The target is a tail assembly chaperone from Enterobacterales.

Target sequence: MAKKVCFNPNPTFSIPVMIPRAGDDDGELIITFKNKQRAELEALEKALSEKLAAQREENKFTNEPTADYLMEICQGWELPEEFNRDNVITLLENYARAFDSISSAYTREMMAIREKN

Starting minibinder sequence: MFKDYLEVVDFLESKDEKPDDEELSEIFKVLAEDFGLDEDDFTEEEAEEIVDKAYEIVKGNPEGEEPFSTLQRKIADEFEKVLKRKREQ

A model of the two together, with the target as the first chain:
Amino acid sequence: MAKKVCFNPNPTFSIPVMIPRAGDDDGELIITFKNKQRAELEALEKALSEKLAAQREENKFTNEPTADYLMEICQGWELPEEFNRDNVITLLENYARAFDSISSAYTREMMAIREKN
Amino acid sequence: MFKDYLEVVDFLESKDEKPDDEELSEIFKVLAEDFGLDEDDFTEEEAEEIVDKAYEIVKGNPEGEEPFSTLQRKIADEFEKVLKRKREQ
């Protein structure tokens, strides 16, 4: 039985994200994401791209712009540590591909192009 | 050959020329699966179109200005174009 579409989508959704780890199997991290309208997401992506470009121009390589983006699209995570900017930066510093894994999982869900049931 | 979308993009970034036929087949499989699509629902011509566009999108990202998730969205747009064309036939 197909589920009916509601006019207002759920404000959040949670999915597992597989985080690559150096010398280990991928680790699973369940993240609660914010459901955003497409125009808002595109604006956030543009803002991130501009900050990353500015960092490259200054030969600066920090996780502050990427953490800022995650704070905008995520509401929380299933870790003992509090979900906040400093801890997100630490996560991104601890796992080099975490940003790519988290952000690509979000974009895949937001595009929702699946040919379904 | 490829575990996921990120490995495909890493591979495409490393190439100096378009993927060959074997690479194309394996790349397309991963891209379709990433979006929950069945590669067998596409013709060889459609798969080549999408992989060629994905390569252009990746190589057109000078100095990594765009995050991989933005490239992913652009690739998804190419899938949507093909799917819309198929529905209209």

All structures and binding outcomes described here are computed predictions, and none has been measured experimentally.

## Mutant 1: F68Y

The predicted affinity of the F68Y mutant comes out ahead of that of the starting design, the first template. Phe68, in binder helix 4, rests against target Asp100, whereas tyrosine only grazes Asp100 and Arg97. Binder Leu37 also loses contact with target Glu115. A hydroxyl may suit this charged patch, although no new hydrogen bond explains the gain. This mutant becomes the template.

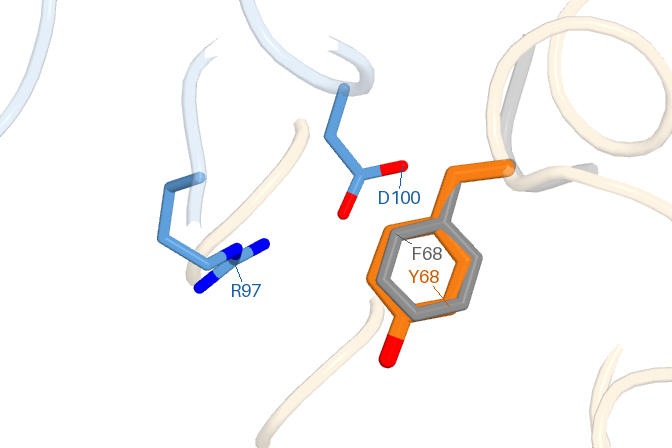
F68Y beside target Arg97 and Asp100, with the old side chain in gray, the new one in orange and target residues in blue. Each close-up shows one of several predicted models, with close polar atoms joined by dashes; the discussion ignores those that don't recur across predictions.

## Mutant 2: F35Y, E65L, Y68F, Q72G

With F35Y, E65L, Y68F and Q72G together, predicted binding deteriorates sharply. In the template, binder Phe35 meets target Ile113, binder Glu65 forms a salt bridge with target Arg56, and binder Gln72 hydrogen-bonds to the backbone of target Ser104. The mutant cannot be placed reliably on the target. Losing the charge and introducing a helix-weakening glycine could both contribute, but neither is isolated. The template is kept.

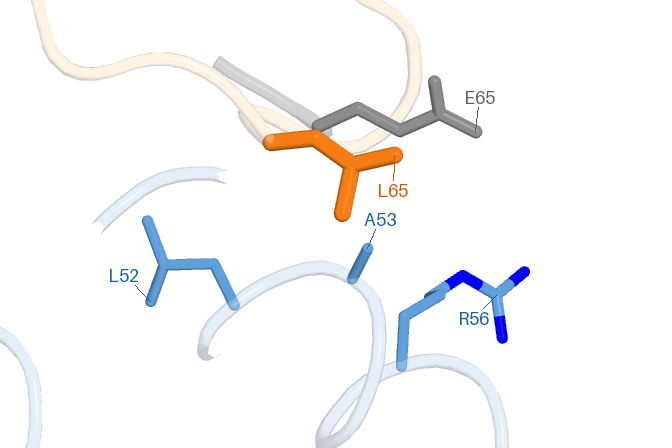
E65L with target Leu52, Ala53 and Arg56.

## Mutant 3: F35L, E65Q, Y68F, A76L

The mutant combining F35L, E65Q, Y68F and A76L shows far poorer predicted binding. It reshapes the binder's nonpolar contacts with target Ile113 and Met111, neutralizes the acid at position 65 and removes the Tyr68 hydroxyl. Its position on the target is again uncertain, so no single mutation can be blamed. None is retained.

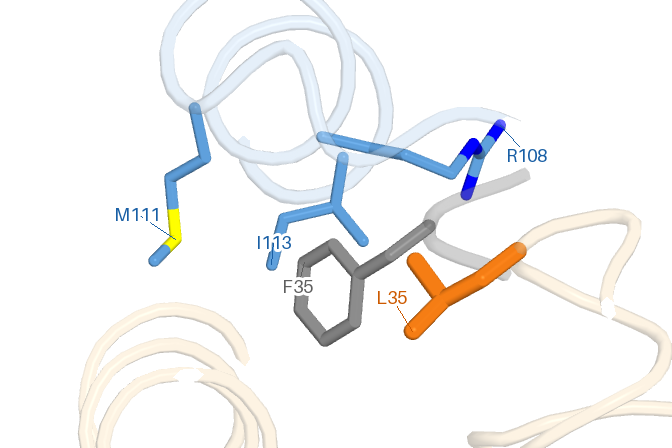
F35L with target Arg108, Met111 and Ile113.

## Mutant 4: T70K

T70K yields a binder expected to grip the target about as firmly as the template. Thr70, in binder helix 4, lightly brushes target Glu45. Lysine instead hydrogen-bonds to target Ser49, as binder Glu66 now does too. These bonds may offer little over the bonds to water they replace, and the template keeps threonine.

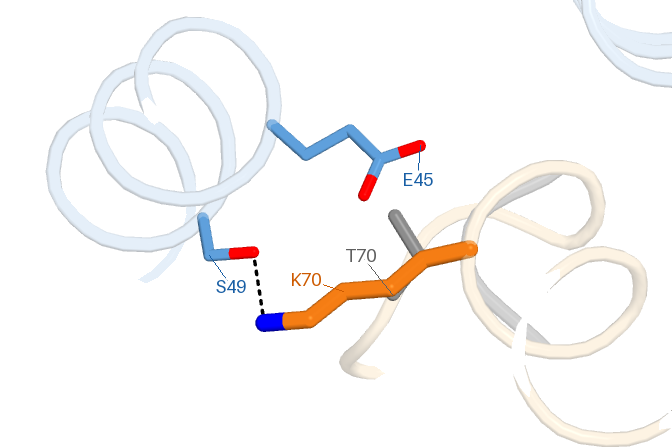
T70K with target Glu45 and Ser49.

## Mutant 5: Q72Y

In the Q72Y mutant, modelled recognition of the target is poorer. Gln72, in binder helix 4, lies against target Ser104 and Thr107 and hydrogen-bonds to the Ser104 backbone. Tyrosine contacts target Thr107 and Arg108 but gives up Ser104. The flexible amide probably fits these small polar residues better than a bulky ring does, and glutamine stays.

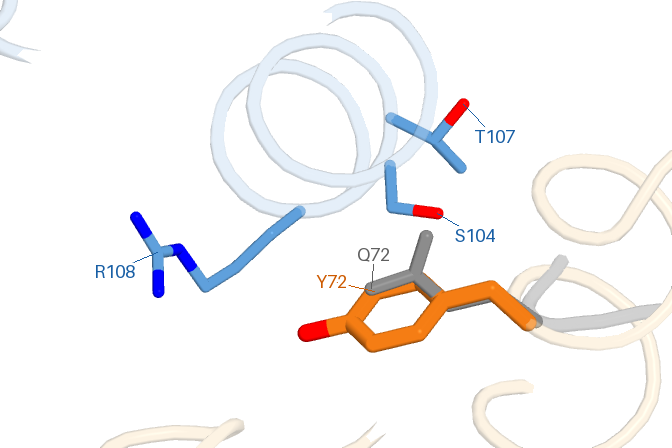
Q72Y with target Ser104, Thr107 and Arg108.

## Mutant 6: E63Y

The E63Y mutation is predicted to help binding. This binder loop position exchanges a salt bridge with target Arg56 for close packing against the same residue. Binder Glu65 and Pro67 gain contacts with target Ala53 and Phe99, respectively. Aromatic rings pair well with arginine, and because Glu65 already supplies a countercharge, a second acid may be dispensable. This mutant becomes the template.

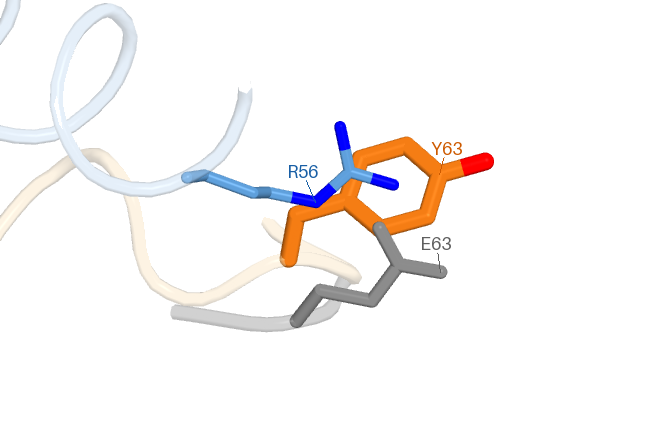
E63Y with target Arg56.

## Mutant 7: E66L

Set against the template, the computed affinity of the E66L mutant falls far behind. Both glutamate and leucine at this binder loop position only skim target Ser49, so the direct contacts do not explain the drop. The effect may be indirect: binder Pro67 loses target Phe99, and binder Ser69 loses its hydrogen bond to target Ser103. The template is unchanged.

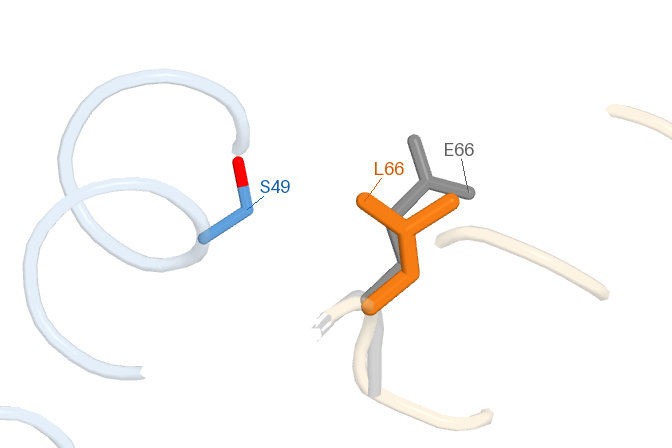
E66L with target Ser49.

## Mutant 8: K3Y, F35V, Y63W, G64M

For K3Y, F35V, Y63W and G64M combined, the prediction is that binding deteriorates greatly. Replacing binder Lys3 removes a salt bridge with target Asp26. In helix 2, the smaller Val35 keeps target Ile113 but loses Met111, and its neighbour Asp34 loses a salt bridge with target Arg108.

In the binder loop, Trp63 hardly reaches target Arg56, and Glu65 loses target Ser49 and Ala53. A new backbone hydrogen bond from binder Met64 to Arg56 and a contact between binder Pro67 and target Leu52 apparently cannot compensate. The individual costs are unresolved, and all four mutations are dropped.

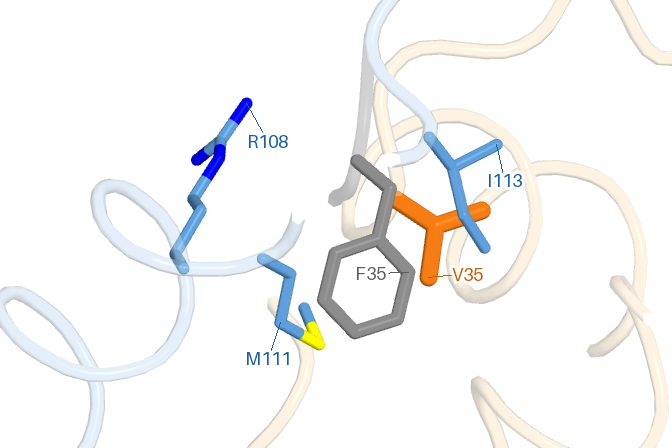
F35V with target Arg108, Met111 and Ile113.

## Mutant 9: L6V

The L6V mutant shows much poorer computed binding. Both residues, in binder helix 1, contact target Asp100. Elsewhere, binder Asp34 stops resting against target Arg108, and binder Asp41 is no longer near the like-charged target Glu115. These shifts do not readily explain so large a loss, though valine's shorter reach and lower helix propensity may matter. Leucine is kept.

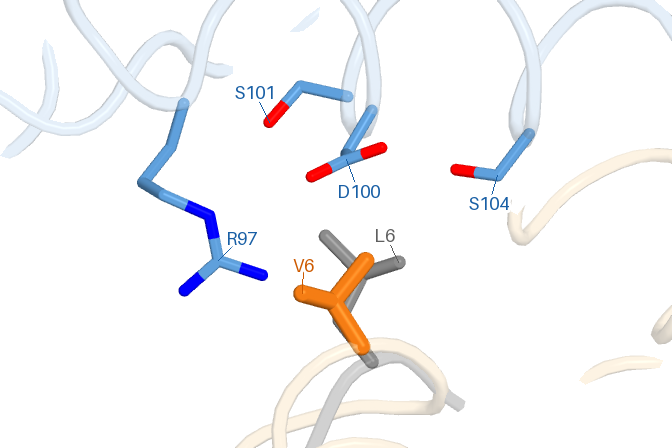
L6V with target Arg97, Asp100, Ser101 and Ser104.

## Mutant 10: Y68H, T70R, D77F, F79M

Together, Y68H, T70R, D77F and F79M yield a binder predicted to hold the target far less firmly. All four lie in binder helix 4, where Tyr68 and Thr70 make only marginal contacts, Asp77 forms a salt bridge with target Arg38, and Phe79 meets target Ile113. The mutant gives no trustworthy arrangement of the complex, leaving the cause unknown. The template stands.

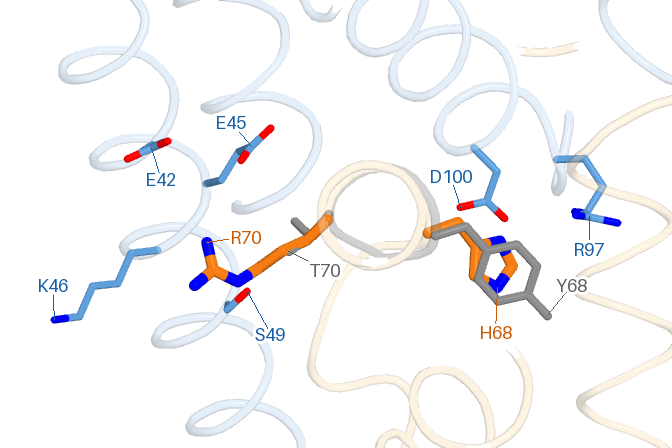
Y68H and T70R with target Glu42, Glu45, Lys46, Ser49, Arg97 and Asp100.

## Mutant 11: A76L

In the A76L mutant, predicted recognition is far poorer. Ala76, in binder helix 4, sits against target Met111. Leucine keeps that contact and adds target Ile113, while binder Tyr68 settles against target Asp100. More contact is therefore no guarantee of a better interface. The larger side chain may crowd a spot that suits a methyl group, and alanine stays.

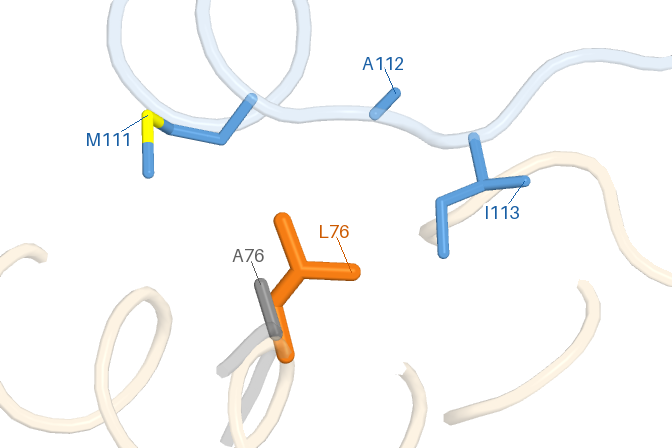
A76L with target Met111, Ala112 and Ile113.

## Mutant 12: P67Q

The P67Q mutation severely hurts modelled binding. Pro67, just before binder helix 4, nestles against target Leu48 and Phe99. Glutamine reaches both, plus target Leu52, and binder Tyr68 gains contact with target Asp100. However, binder Asp34, Ser69 and Glu80 lose interactions with target Arg108, Ser103 and Arg38, respectively. Rigid, nonpolar proline plausibly both suits this hydrophobic patch and positions the helix. It is retained.

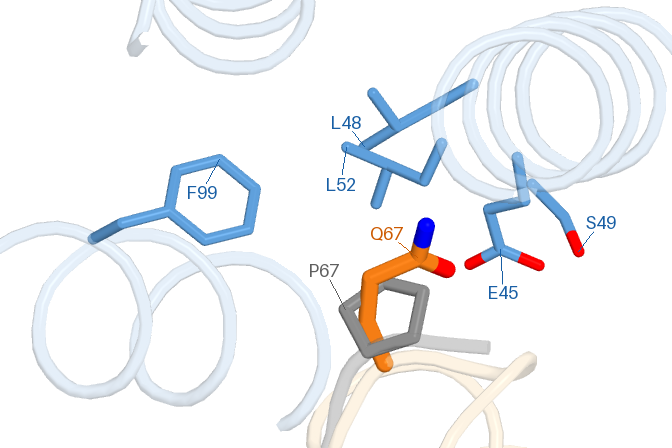
P67Q with target Glu45, Leu48, Ser49, Leu52 and Phe99.

## Mutant 13: L6D

The expected affinity of the L6D mutant comes out far behind the template's. Binder position 6 trades its contact with target Asp100 for a salt bridge with target Arg97, and binder Gln72 loses its hydrogen bond to target Ser104. Taken with L6V, this suggests that leucine's size and helical preference are worth more than an added charge pair. The mutation is discarded.

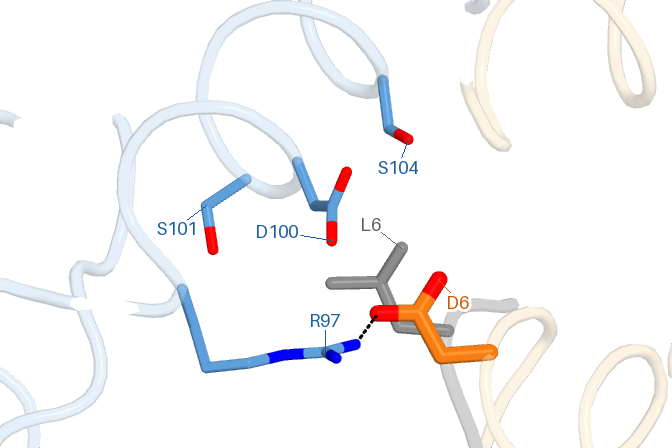
L6D with target Arg97, Asp100, Ser101 and Ser104.

## Mutant 14: Y5F, L6K, E65K, S69P

With Y5F, L6K, E65K and S69P, computed binding deteriorates. Binder position 5 loses a faint contact with target Ser104, while Lys6 gains a salt bridge with target Asp100. Charge reversal at binder position 65 removes the bridge to target Arg56. Binder Pro69 meets target Tyr69 and Phe99 but cannot reproduce serine's hydrogen bond to target Ser103.

Among other shifts, target Arg97 switches partners from binder Asp10 to Asp4, and binder Tyr63 leaves Arg56. Weaker engagement of Arg56 is one possible cause, but the mutations cannot be separated. The template is kept.

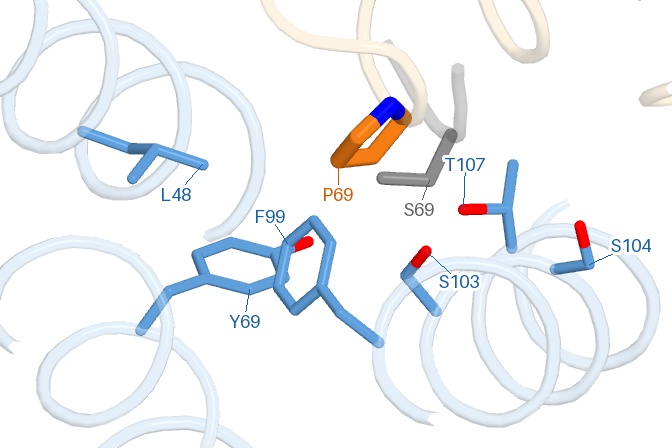
Binder S69P with target Leu48, Tyr69, Phe99, Ser103, Ser104 and Thr107.

## Mutant 15: Y68W

The Y68W mutant shows poorer predicted binding. Like tyrosine, tryptophan at the start of binder helix 4 makes only glancing contact with target Arg97 and Asp100, so the contacts do not distinguish them. Tyrosine, which stays, may offer the best balance of size and polarity among the three rings compared singly.

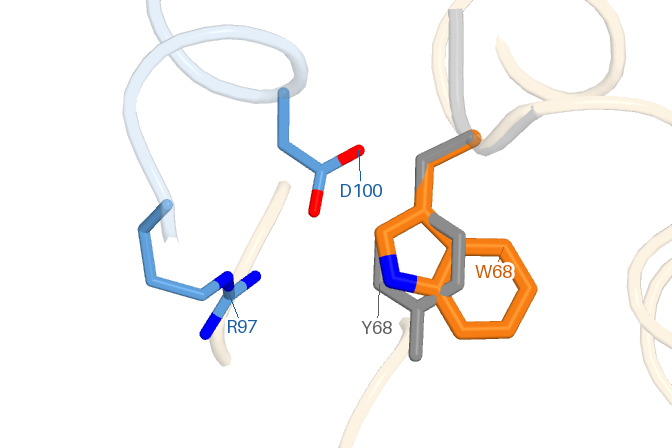
Y68W with target Arg97 and Asp100.

## Mutant 16: D40N, E65D, E66L, D77E

D40N, E65D, E66L and D77E yield a binder predicted to grip the target more firmly. Binder loop position 40 has no persistent target contact before or after. Binder Asp65 retains target Ala53 and the Arg56 salt bridge but loses the backbone hydrogen bond to target Ser49, which binder Leu66 only brushes. Binder Glu77 remains near the like-charged target Glu42 and loses the bridge to target Arg38. Binder Pro67 also loses target Phe99, and binder Gln72 its hydrogen bond to target Ser104.

These contacts do not explain the gain, and no single mutation can be credited. Because E66L alone is strongly unfavorable, its effect appears to depend on the accompanying mutations or to be outweighed by them. All four enter the template.

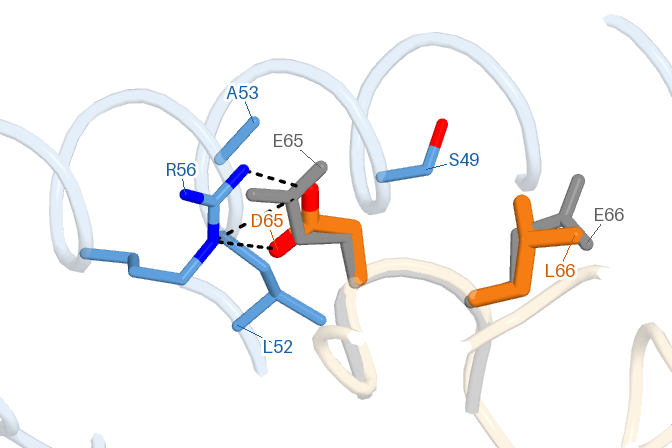
E65D and E66L with target Ser49, Leu52, Ala53 and Arg56.

## Mutant 17: D65Q

In the D65Q mutant, computed recognition is much poorer. Glutamine restores the binder loop's backbone hydrogen bond to target Ser49, but forfeits the contact with target Ala53 and the salt bridge to Arg56. The negative charge seems to matter more than the hydrogen bond, and aspartate stays.

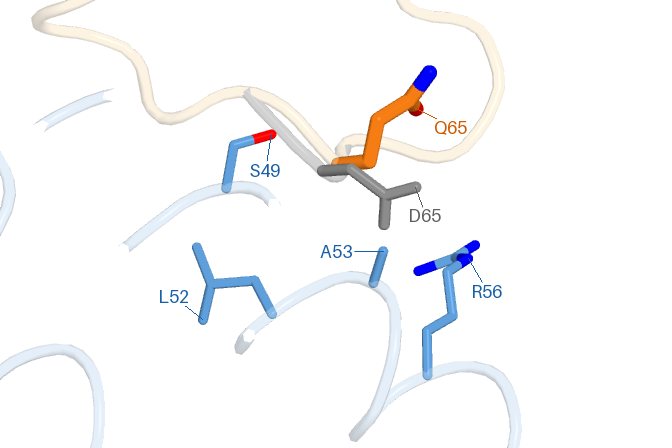
D65Q with target Ser49, Leu52, Ala53 and Arg56.

## Mutant 18: L37V

The L37V mutation is roughly neutral for predicted binding. Leu37, in the loop after binder helix 2, lies against target Ile113 and Arg114, whereas valine only grazes target Ile113 and Glu115. Close contact here appears to contribute little. The template keeps leucine.

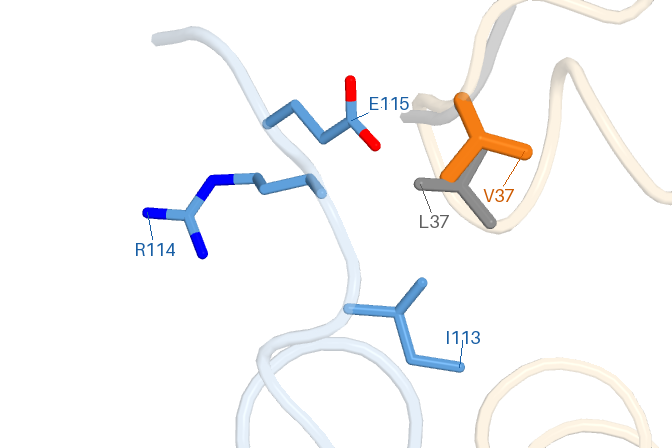
L37V with target Ile113, Arg114 and Glu115.

## The resulting design

The best design is mutant 16, which carries D40N, E63Y, E65D, E66L, F68Y and D77E. Its predicted binding is far better than the starting design's, and its interface is modelled with confidence.

Final sequence: MFKDYLEVVDFLESKDEKPDDEELSEIFKVLAEDFGLDENDFTEEEAEEIVDKAYEIVKGNPYGDLPYSTLQRKIAEEFEKVLKRKREQ

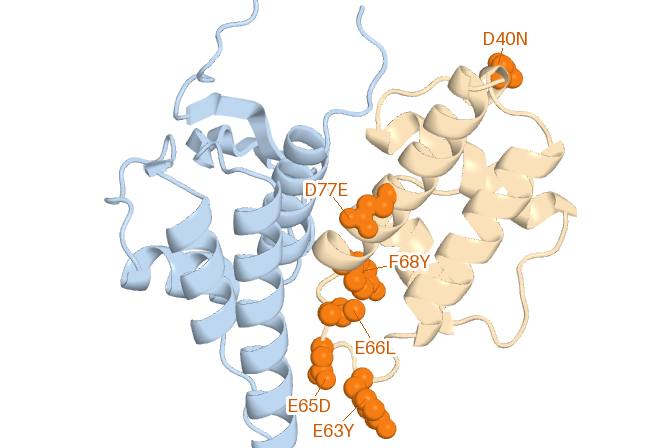
The final complex, with the target in pale blue, the binder in pale orange and side chains that differ from the start as orange spheres.

## What the target wants from a binder

The predictions favor a binder loop that engages target Arg56 in two ways, through tyrosine at position 63 and an acid at 65, and that presents Pro67 to target Leu48. In binder helix 4 they favor Tyr68 beside target Asp100, the polar Gln72 against target Ser104 and Thr107, and the small Ala76 against target Met111. In helix 1, Leu6 is preferred beside target Arg97 and Asp100.

Other contacts in the final model are not tested individually. Binder Phe35 and Phe79 give target Ile113 nonpolar partners. Salt bridges join binder Lys3, Asp10, Asp34 and Glu80 to target Asp26, Arg97, Arg108 and Arg38, respectively, and binder Arg73 to target Glu42 and Glu45.

The predictions disfavor added bulk at binder positions 72 and 76, tryptophan at 68, valine or aspartate at 6, and glutamine at 65 or 67. They tolerate T70K and L37V, but accept Leu66 only alongside its companion mutations. Overall, they favor side chains matched to each site in size and charge over those that simply add contacts.